# A nanobody against a bacterial plasmid stabilization protein

Target sequence: MITLLAKAERDLRRIGPGPQRGRILAGLRDLDAGSDNLDTKALVGSAPWLRLRVGDYRVLYRDTDSAAGVVHVITRIVHRRELDRAVTTLPEG

Starting nanobody sequence: QVQLVESGGGSVQAGGSLRLSCAASGNISSIKQMGWFRQGPGKEREGVASILTSDGATYYTDSVKGRFTISQDNAKNTIYLQMNSLKPEDTAMYFCAGNNWTFSGGLYYDLYDYWGRGTQVTVSS

Modelled complex:
Amino acid sequence: MITLLAKAERDLRRIGPGPQRGRILAGLRDLDAGSDNLDTKALVGSAPWLRLRVGDYRVLYRDTDSAAGVVHVITRIVHRRELDRAVTTLPEG
Amino acid sequence: QVQLVESGGGSVQAGGSLRLSCAASGNISSIKQMGWFRQGPGKEREGVASILTSDGATYYTDSVKGRFTISQDNAKNTIYLQMNSLKPEDTAMYFCAGNNWTFSGGLYYDLYDYWGRGTQVTVSS
Repeated sequence: MITLLAKAERDLRRIGPGPQRGRILAGLRDLDAGSDNLDTKALVGSAPWLRLRVGDYRVLYRDTDSAAGVVHVITRIVHRRELDRAVTTLPEG
Repeated sequence: QVQLVESGGGSVQAGGSLRLSCAASGNISSIKQMGWFRQGPGKEREGVASILTSDGATYYTDSVKGRFTISQDNAKNTIYLQMNSLKPEDTAMYFCAGNNWTFSGGLYYDLYDYWGRGTQVTVSS
């Protein structure tokens, strides 16, 4: 399951329509499906936060459990050049 | 192989109410989320309200909070949009949408795979 938080929705709107946004949404669908071929990493020093790489973009998320299974909570979707700044704004976990 | 059919649109004076219905048919057991979207003249399609079929969680755009209520009747495979205190700015084509993957908090139209043809809502002053 994907939960798209308000900041992540605003990030998607800021990116705007186009091939990059289409690839990001496809990456989120693959994450929901539990695909094995995704480029995911733990963010060093920022447990429990993870990042999914989609081209030049980084999807910042964490996993939590629900009755329906794993929930991927998406907090930010940022260009790689903004990643360090976005990480400083993540809630401490 | 999912069909969504909206009904309940029409003309009403400002301050009035309308109730929209969206009946789903076909391979509906795979639908995890449904929502209402609207498109005014010359504008992008915008999210109005959504509901997760699994737990009934609802989400609303700010401009309709307190006035609109999304609900579901799982026995009839139907969602509703109760629209109260209607304003001329609510005038739009209203679309029902659904998808077979799990998204919450998302009122973003690119998240949805299935679409109805729309029903017109016109609010006159």

The site on the plasmid stabilization protein comprised an N-terminal strand (Met1 to Leu4), a loop (Gly16 to Gly18) and the helical residues Glu9, Leu12, Arg13, Arg21, Gly22, Leu25, Leu28, Arg29 and Asp32. Numbering is sequential along each chain rather than by an antibody scheme, and residues belong to the nanobody unless marked as the target's.

All structures and outcomes here came from computation, with no assay behind them. Each round made one or more substitutions in the baseline, the best design up to that point.

## The CDR3 and CDR2 loops

Round 1 made Leu107Tyr in CDR3. The starting design had no reliable pose on the target, so Leu107 had no known partners. Relative to the baseline, the substitution seemed to leave predicted complex formation unaffected. The larger, aromatic side chain did not settle the pose and was not kept.

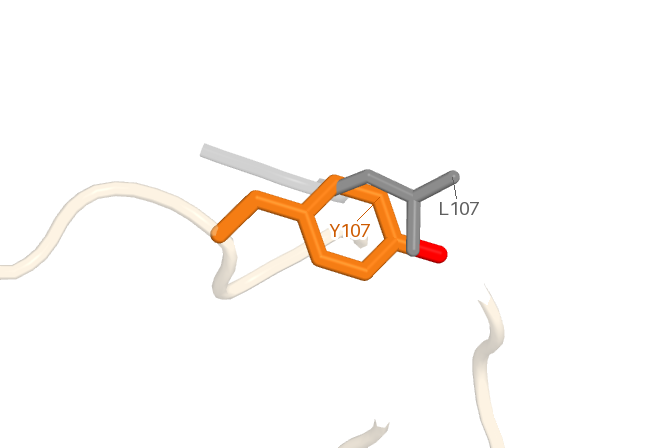
Leu107Tyr, with the old side chain in gray and the new in orange; target residues, blue in these close-ups, are too distant to appear. Here and below, any dashes link polar atoms that lie close in one sampled model; a bond that most other predictions lack is treated as absent in the text.

Round 2 brought Leu52Ile to CDR2, where contacts were equally undefined. It tended to leave modelled binding alone. Moving the side chain's branch point left the placement uncertain, and Leu52 stayed.

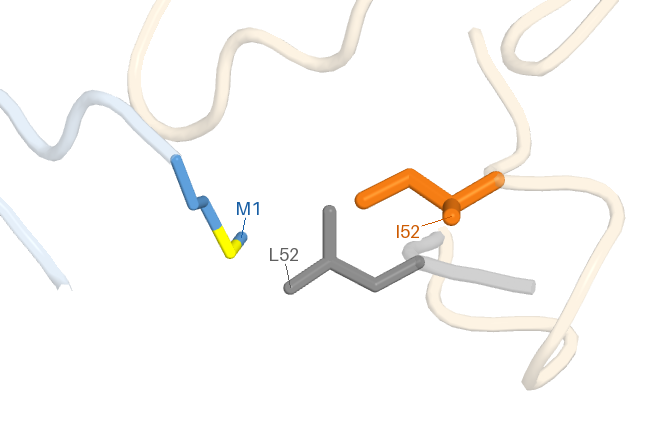
Leu52Ile beside target Met1.

Round 3 tested Asp110Asn, at a CDR3 residue with no assignable contacts. This binder was a weaker predicted hit than the baseline and was dropped. The lost negative charge may have mattered against an arginine-rich site, but no dependable structure was available to show it.

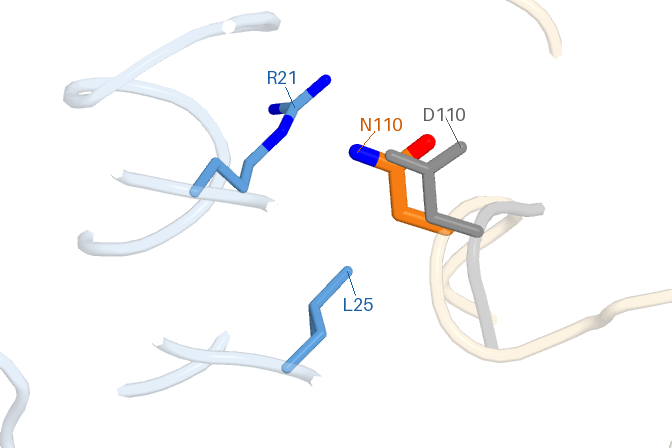
Asp110Asn with target Arg21 and Leu25.

Round 4 combined Leu52Phe/Thr102Gly/Phe103Arg/Leu111Lys, all at positions without established partners. The set seemed to disfavor complex formation in the model and was discarded. The pose remained unresolved. Trading hydrophobic side chains for positive ones may have hurt, though no single substitution could be blamed.

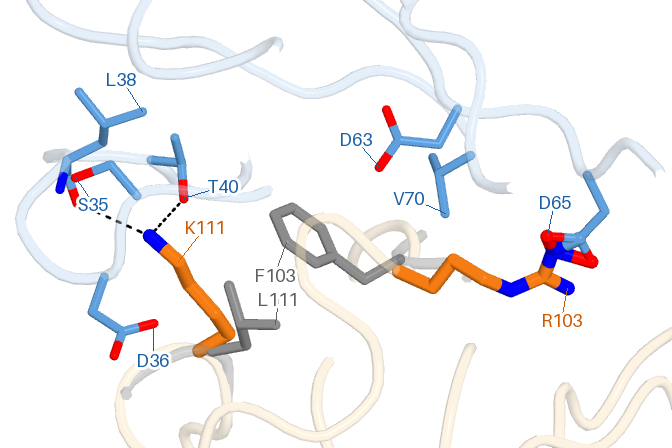
Phe103Arg/Leu111Lys, with the old binder laid onto the new pose, near target Ser35, Asp36, Leu38, Thr40, Asp63, Asp65 and Val70.

Round 5 introduced Ser104Thr at another unplaced CDR3 residue. It tended to leave expected binding unchanged. The added methyl group brought no clear docking arrangement, and serine was retained.

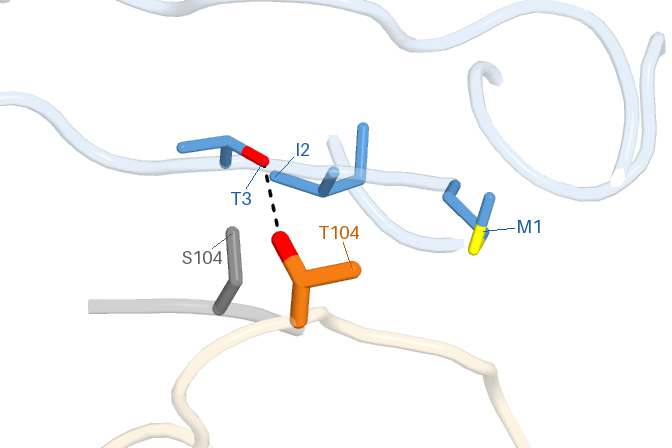
Ser104Thr beside target Met1, Ile2 and Thr3.

## Positions 100 to 104 and their surroundings

Round 6 made Phe103Leu, where the phenylalanine's contacts were unknown. This binder was a stronger predicted hit and became the baseline. A credible pose appeared, with Leu103 resting against target Ile2 and Leu4. The smaller, more flexible leucine probably fitted these aliphatic residues better than a rigid ring.

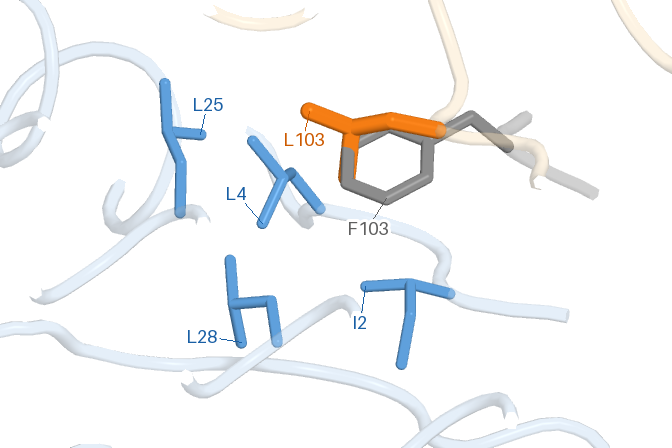
Phe103Leu among target Ile2, Leu4, Leu25 and Leu28.

Round 7 tested Asn100Gln, replacing a residue that only grazed target Arg29. Predicted complex formation seemed unaffected, and the baseline stood. Gln100 made no lasting contact, while Trp101 picked up target Leu25. The amide at position 100 apparently contributed little.

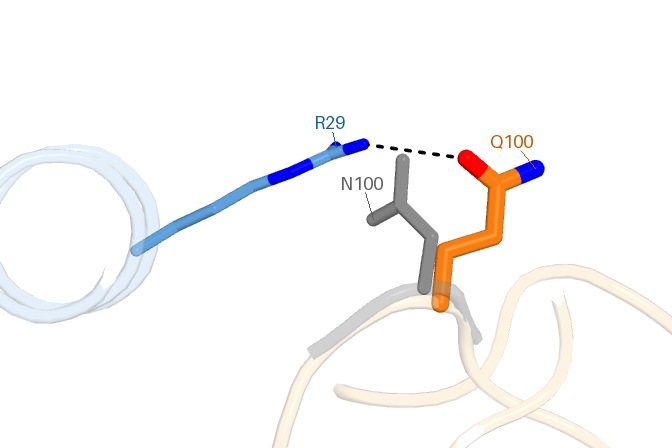
Asn100Gln near target Arg29.

Round 8 brought Trp101Gln, removing an indole that lay against target Leu28 and Arg29. It worsened modelled binding sharply and was rejected. The variant could no longer be placed reliably. Glutamine presumably could not replace the broad surface that tryptophan offered to the leucine and the arginine's aliphatic stem.

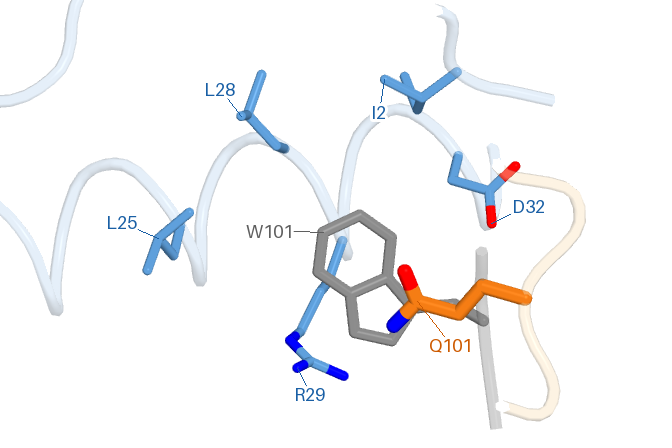
Trp101Gln with target Ile2, Leu25, Leu28, Arg29 and Asp32.

Round 9 combined Leu52Lys/Ser104Arg/Tyr109Arg/Asp113Asn. Leu52 had brushed target Met1, Tyr109 had rested on target Pro17, and Asp113 had formed a salt bridge with target Arg29. Ser104 had lain along the target strand, touching Thr3 and hydrogen bonding to the backbone of Ile2 and Leu4. This binder was a weaker predicted hit and was set aside. Its pose became uncertain. Added positive charge and removal of the salt bridge were plausible causes, but their effects could not be separated.

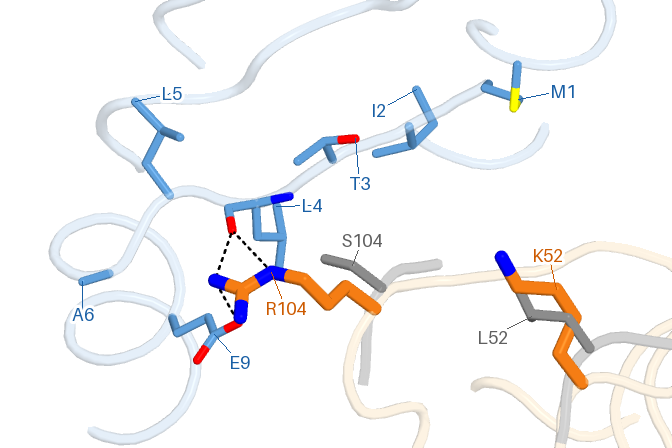
Ser104Arg/Leu52Lys near target Met1 through Ala6, and Glu9.

## Positions 110 and 111 and the rest of CDR3

Round 10 made Asp110Glu. The aspartate had formed a salt bridge with target Arg21 and touched target Leu25. The substitution seemed to favor predicted complex formation and was carried forward. Glu110 kept the salt bridge, packed against target Arg21 and Gly22, and hydrogen bonded to the backbone of target Gly18. Tyr108 gained contact with target Arg21 and Leu25, and Trp101 gained a hydrogen bond to target Asp32, although Ser104 lost its hold on the strand. The extra methylene probably let the acid reach the loop while still pairing with the arginine.

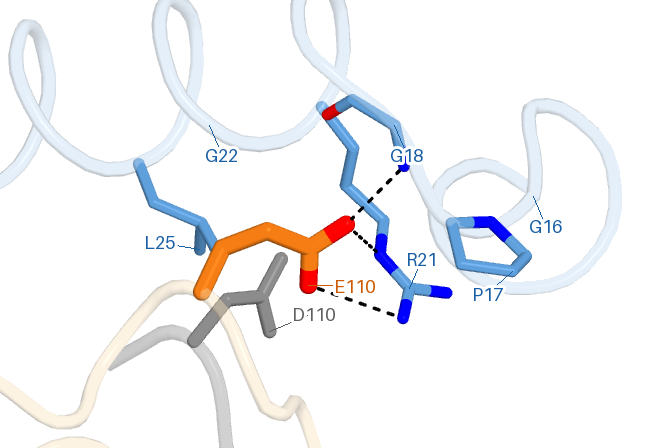
Glu110 in place of Asp110, with target Gly16, Pro17, Gly18, Arg21, Gly22 and Leu25.

Round 11 introduced Thr102Pro at a residue with no steady target partner. It tended to improve modelled binding and entered the baseline. Pro102 also lacked a steady partner, so contacts did not explain the gain. Proline may have stiffened the backbone between Trp101 and Leu103 in a useful shape.

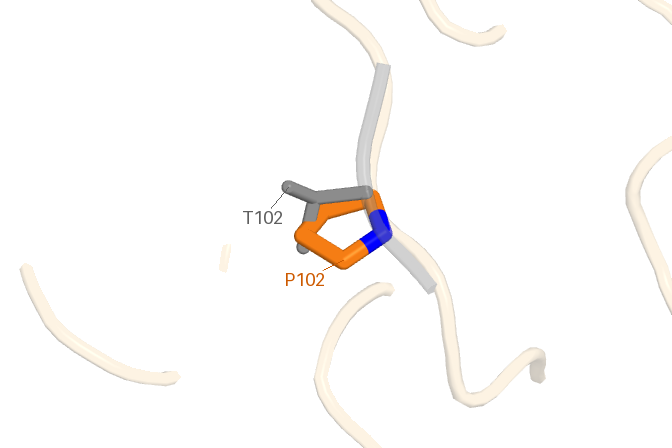
Thr102Pro, with no target residue near enough to draw.

Round 12 tested Leu111Glu, where the leucine had packed against target Leu25. This binder was a far weaker predicted hit and was not kept. Glu111 still touched target Leu25 and made a backbone hydrogen bond to target Arg29. Trp101 shifted from target Leu28 toward Ala33, Leu103 shifted from target Leu4 to Leu28, and Asn100 lost a hydrogen bond to target Arg29. Framework Glu44 met target Pro17. A charge against the hydrophobic patch was probably costly and may have displaced the neighboring anchors.

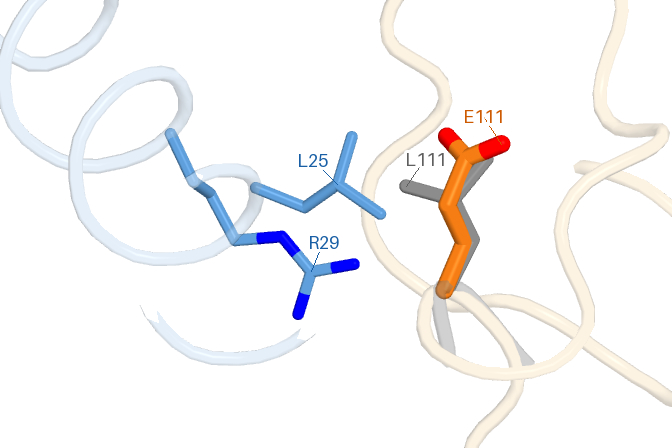
Leu111Glu beside target Leu25 and Arg29.

Round 13 combined Asp55Asn/Ser104Lys/Tyr108Phe/Leu111Ala. Asp55, in CDR2, had no regular partner, and Ser104 only skimmed target Leu4 and Glu9. Tyr108 had packed on target Leu12, Arg21 and Leu25, and Leu111 on target Leu25. Together the substitutions seemed to favor complex formation in the model, and all were adopted.

Lys104 touched target Thr3 and paired backbone to backbone with target Ile2 and Leu4. Pro102 joined the pairing at target Ile2 and met target Met1. Phe108 kept the tyrosine's partners and added target Leu4, Glu9 and Arg13. Ala111 stayed on target Leu25, which Glu110 also reached, while Asn55 had no steady contact and Trp101 lost its hydrogen bond to target Asp32. Strand pairing and wider ring packing may have driven the gain, but no substitution was isolated.

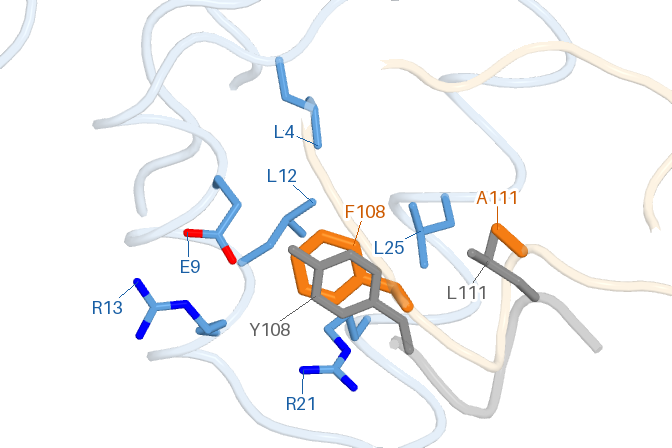
Tyr108Phe/Leu111Ala with target Leu4, Glu9, Leu12, Arg13, Arg21 and Leu25.

## The 101–103 segment and the CDR2 edge

Round 14 paired Trp101Glu/Leu103Phe. Trp101 had covered target Ile2, Leu28, Arg29 and Asp32, and Leu103 had contacted target Ile2 and Leu4. The pair greatly worsened expected binding and was rejected. No trustworthy pose remained. Either change could have contributed, since rounds 6 and 8 had favored leucine and tryptophan at these positions.

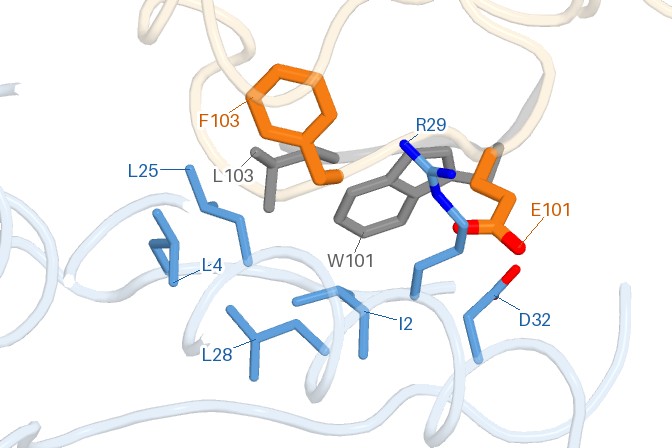
Leu103Phe/Trp101Glu laid onto the earlier design's pose, with target Ile2, Leu4, Leu25, Leu28, Arg29 and Asp32.

Round 15 made Leu52Ile/Asn100Thr. Leu52 had lightly touched target Met1, and Asn100 had no persistent contact. This binder was a stronger predicted hit and became the baseline. Ile52 packed against target Met1, while Thr100 had no steady partner. Phe108 lost target Leu4, and Glu110 lost target Leu25. Closer packing on the methionine may have helped, but Leu52Ile alone had been neutral in the unplaced starting design, so the credit remained with the pair.

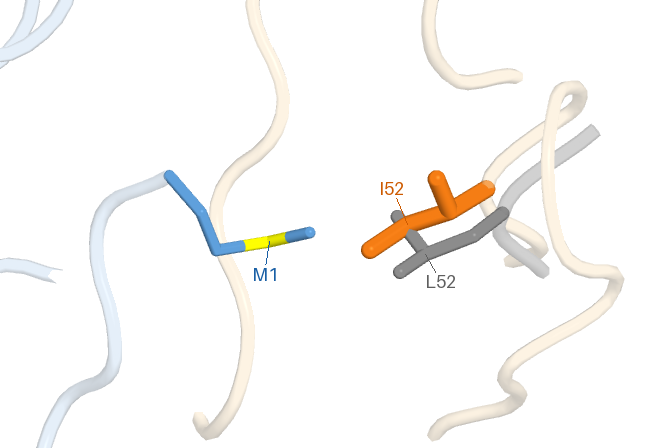
Leu52Ile against target Met1.

Round 16 tested Asn55Gly, removing a side chain in marginal contact with target Met1. Predicted complex formation seemed unaffected, and Asn55 stayed. Gly55 made no lasting contact, and Pro102 lost its backbone hydrogen bond to target Ile2. Position 55 appeared to be peripheral.

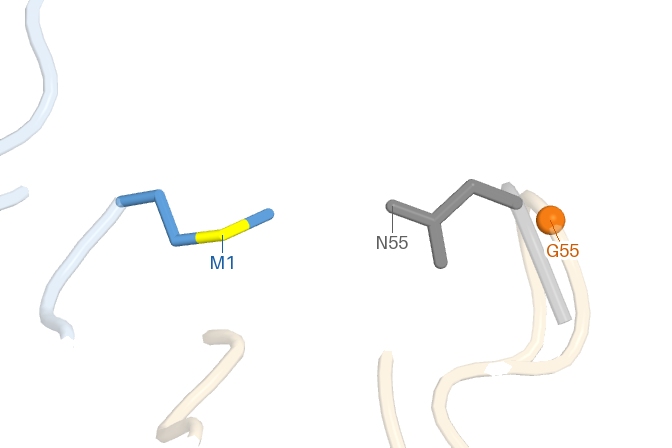
Asn55Gly near target Met1.

## The whole interface

The best design came from round 15 and carried Leu52Ile/Asp55Asn/Asn100Thr/Thr102Pro/Phe103Leu/Ser104Lys/Tyr108Phe/Asp110Glu/Leu111Ala. Its predicted binding was far better than that of the start, and its interface was modelled with confidence.

Final nanobody sequence: QVQLVESGGGSVQAGGSLRLSCAASGNISSIKQMGWFRQGPGKEREGVASIITSNGATYYTDSVKGRFTISQDNAKNTIYLQMNSLKPEDTAMYFCAGNTWPLKGGLFYEAYDYWGRGTQVTVSS

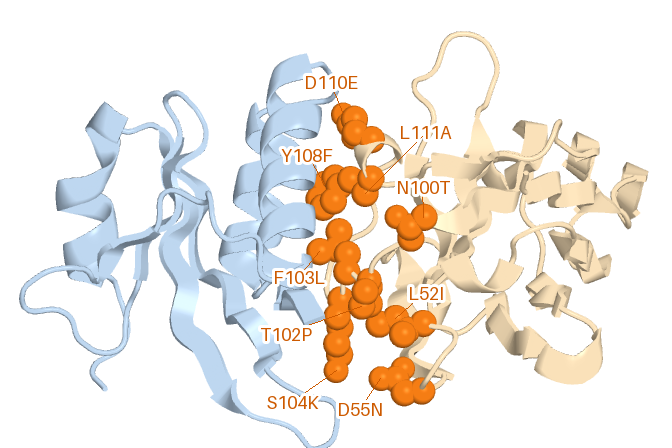
The final complex, with the target in pale blue, the binder in pale orange and side chains that differ from the start as orange spheres.

The predictions favored a CDR3 that covered the target's hydrophobic patch. Position 101 called for a large aromatic, with tryptophan spanning target Ile2, Leu25, Leu28 and Arg29, and position 103 for leucine against target Ile2 and Leu4. Position 110 did best with a long acid, glutamate, reaching target Arg21 and the Gly18 backbone. Proline was preferred at 102, and the backbones of Pro102 and Lys104 paired with the target strand.

Supporting contacts came from Phe108 across the target helices, Tyr109 on target Pro17, Ala111 on target Leu25 and Ile52 on target Met1. These suggested nonpolar or aromatic side chains, although none had its benefit demonstrated alone.

The predictions argued against polar or acidic replacements for Trp101, phenylalanine at 103, loss of the charge at 110 and an acid at 111. Sets that added several positive charges also fared worse, though Lys104 was accommodated in another combination.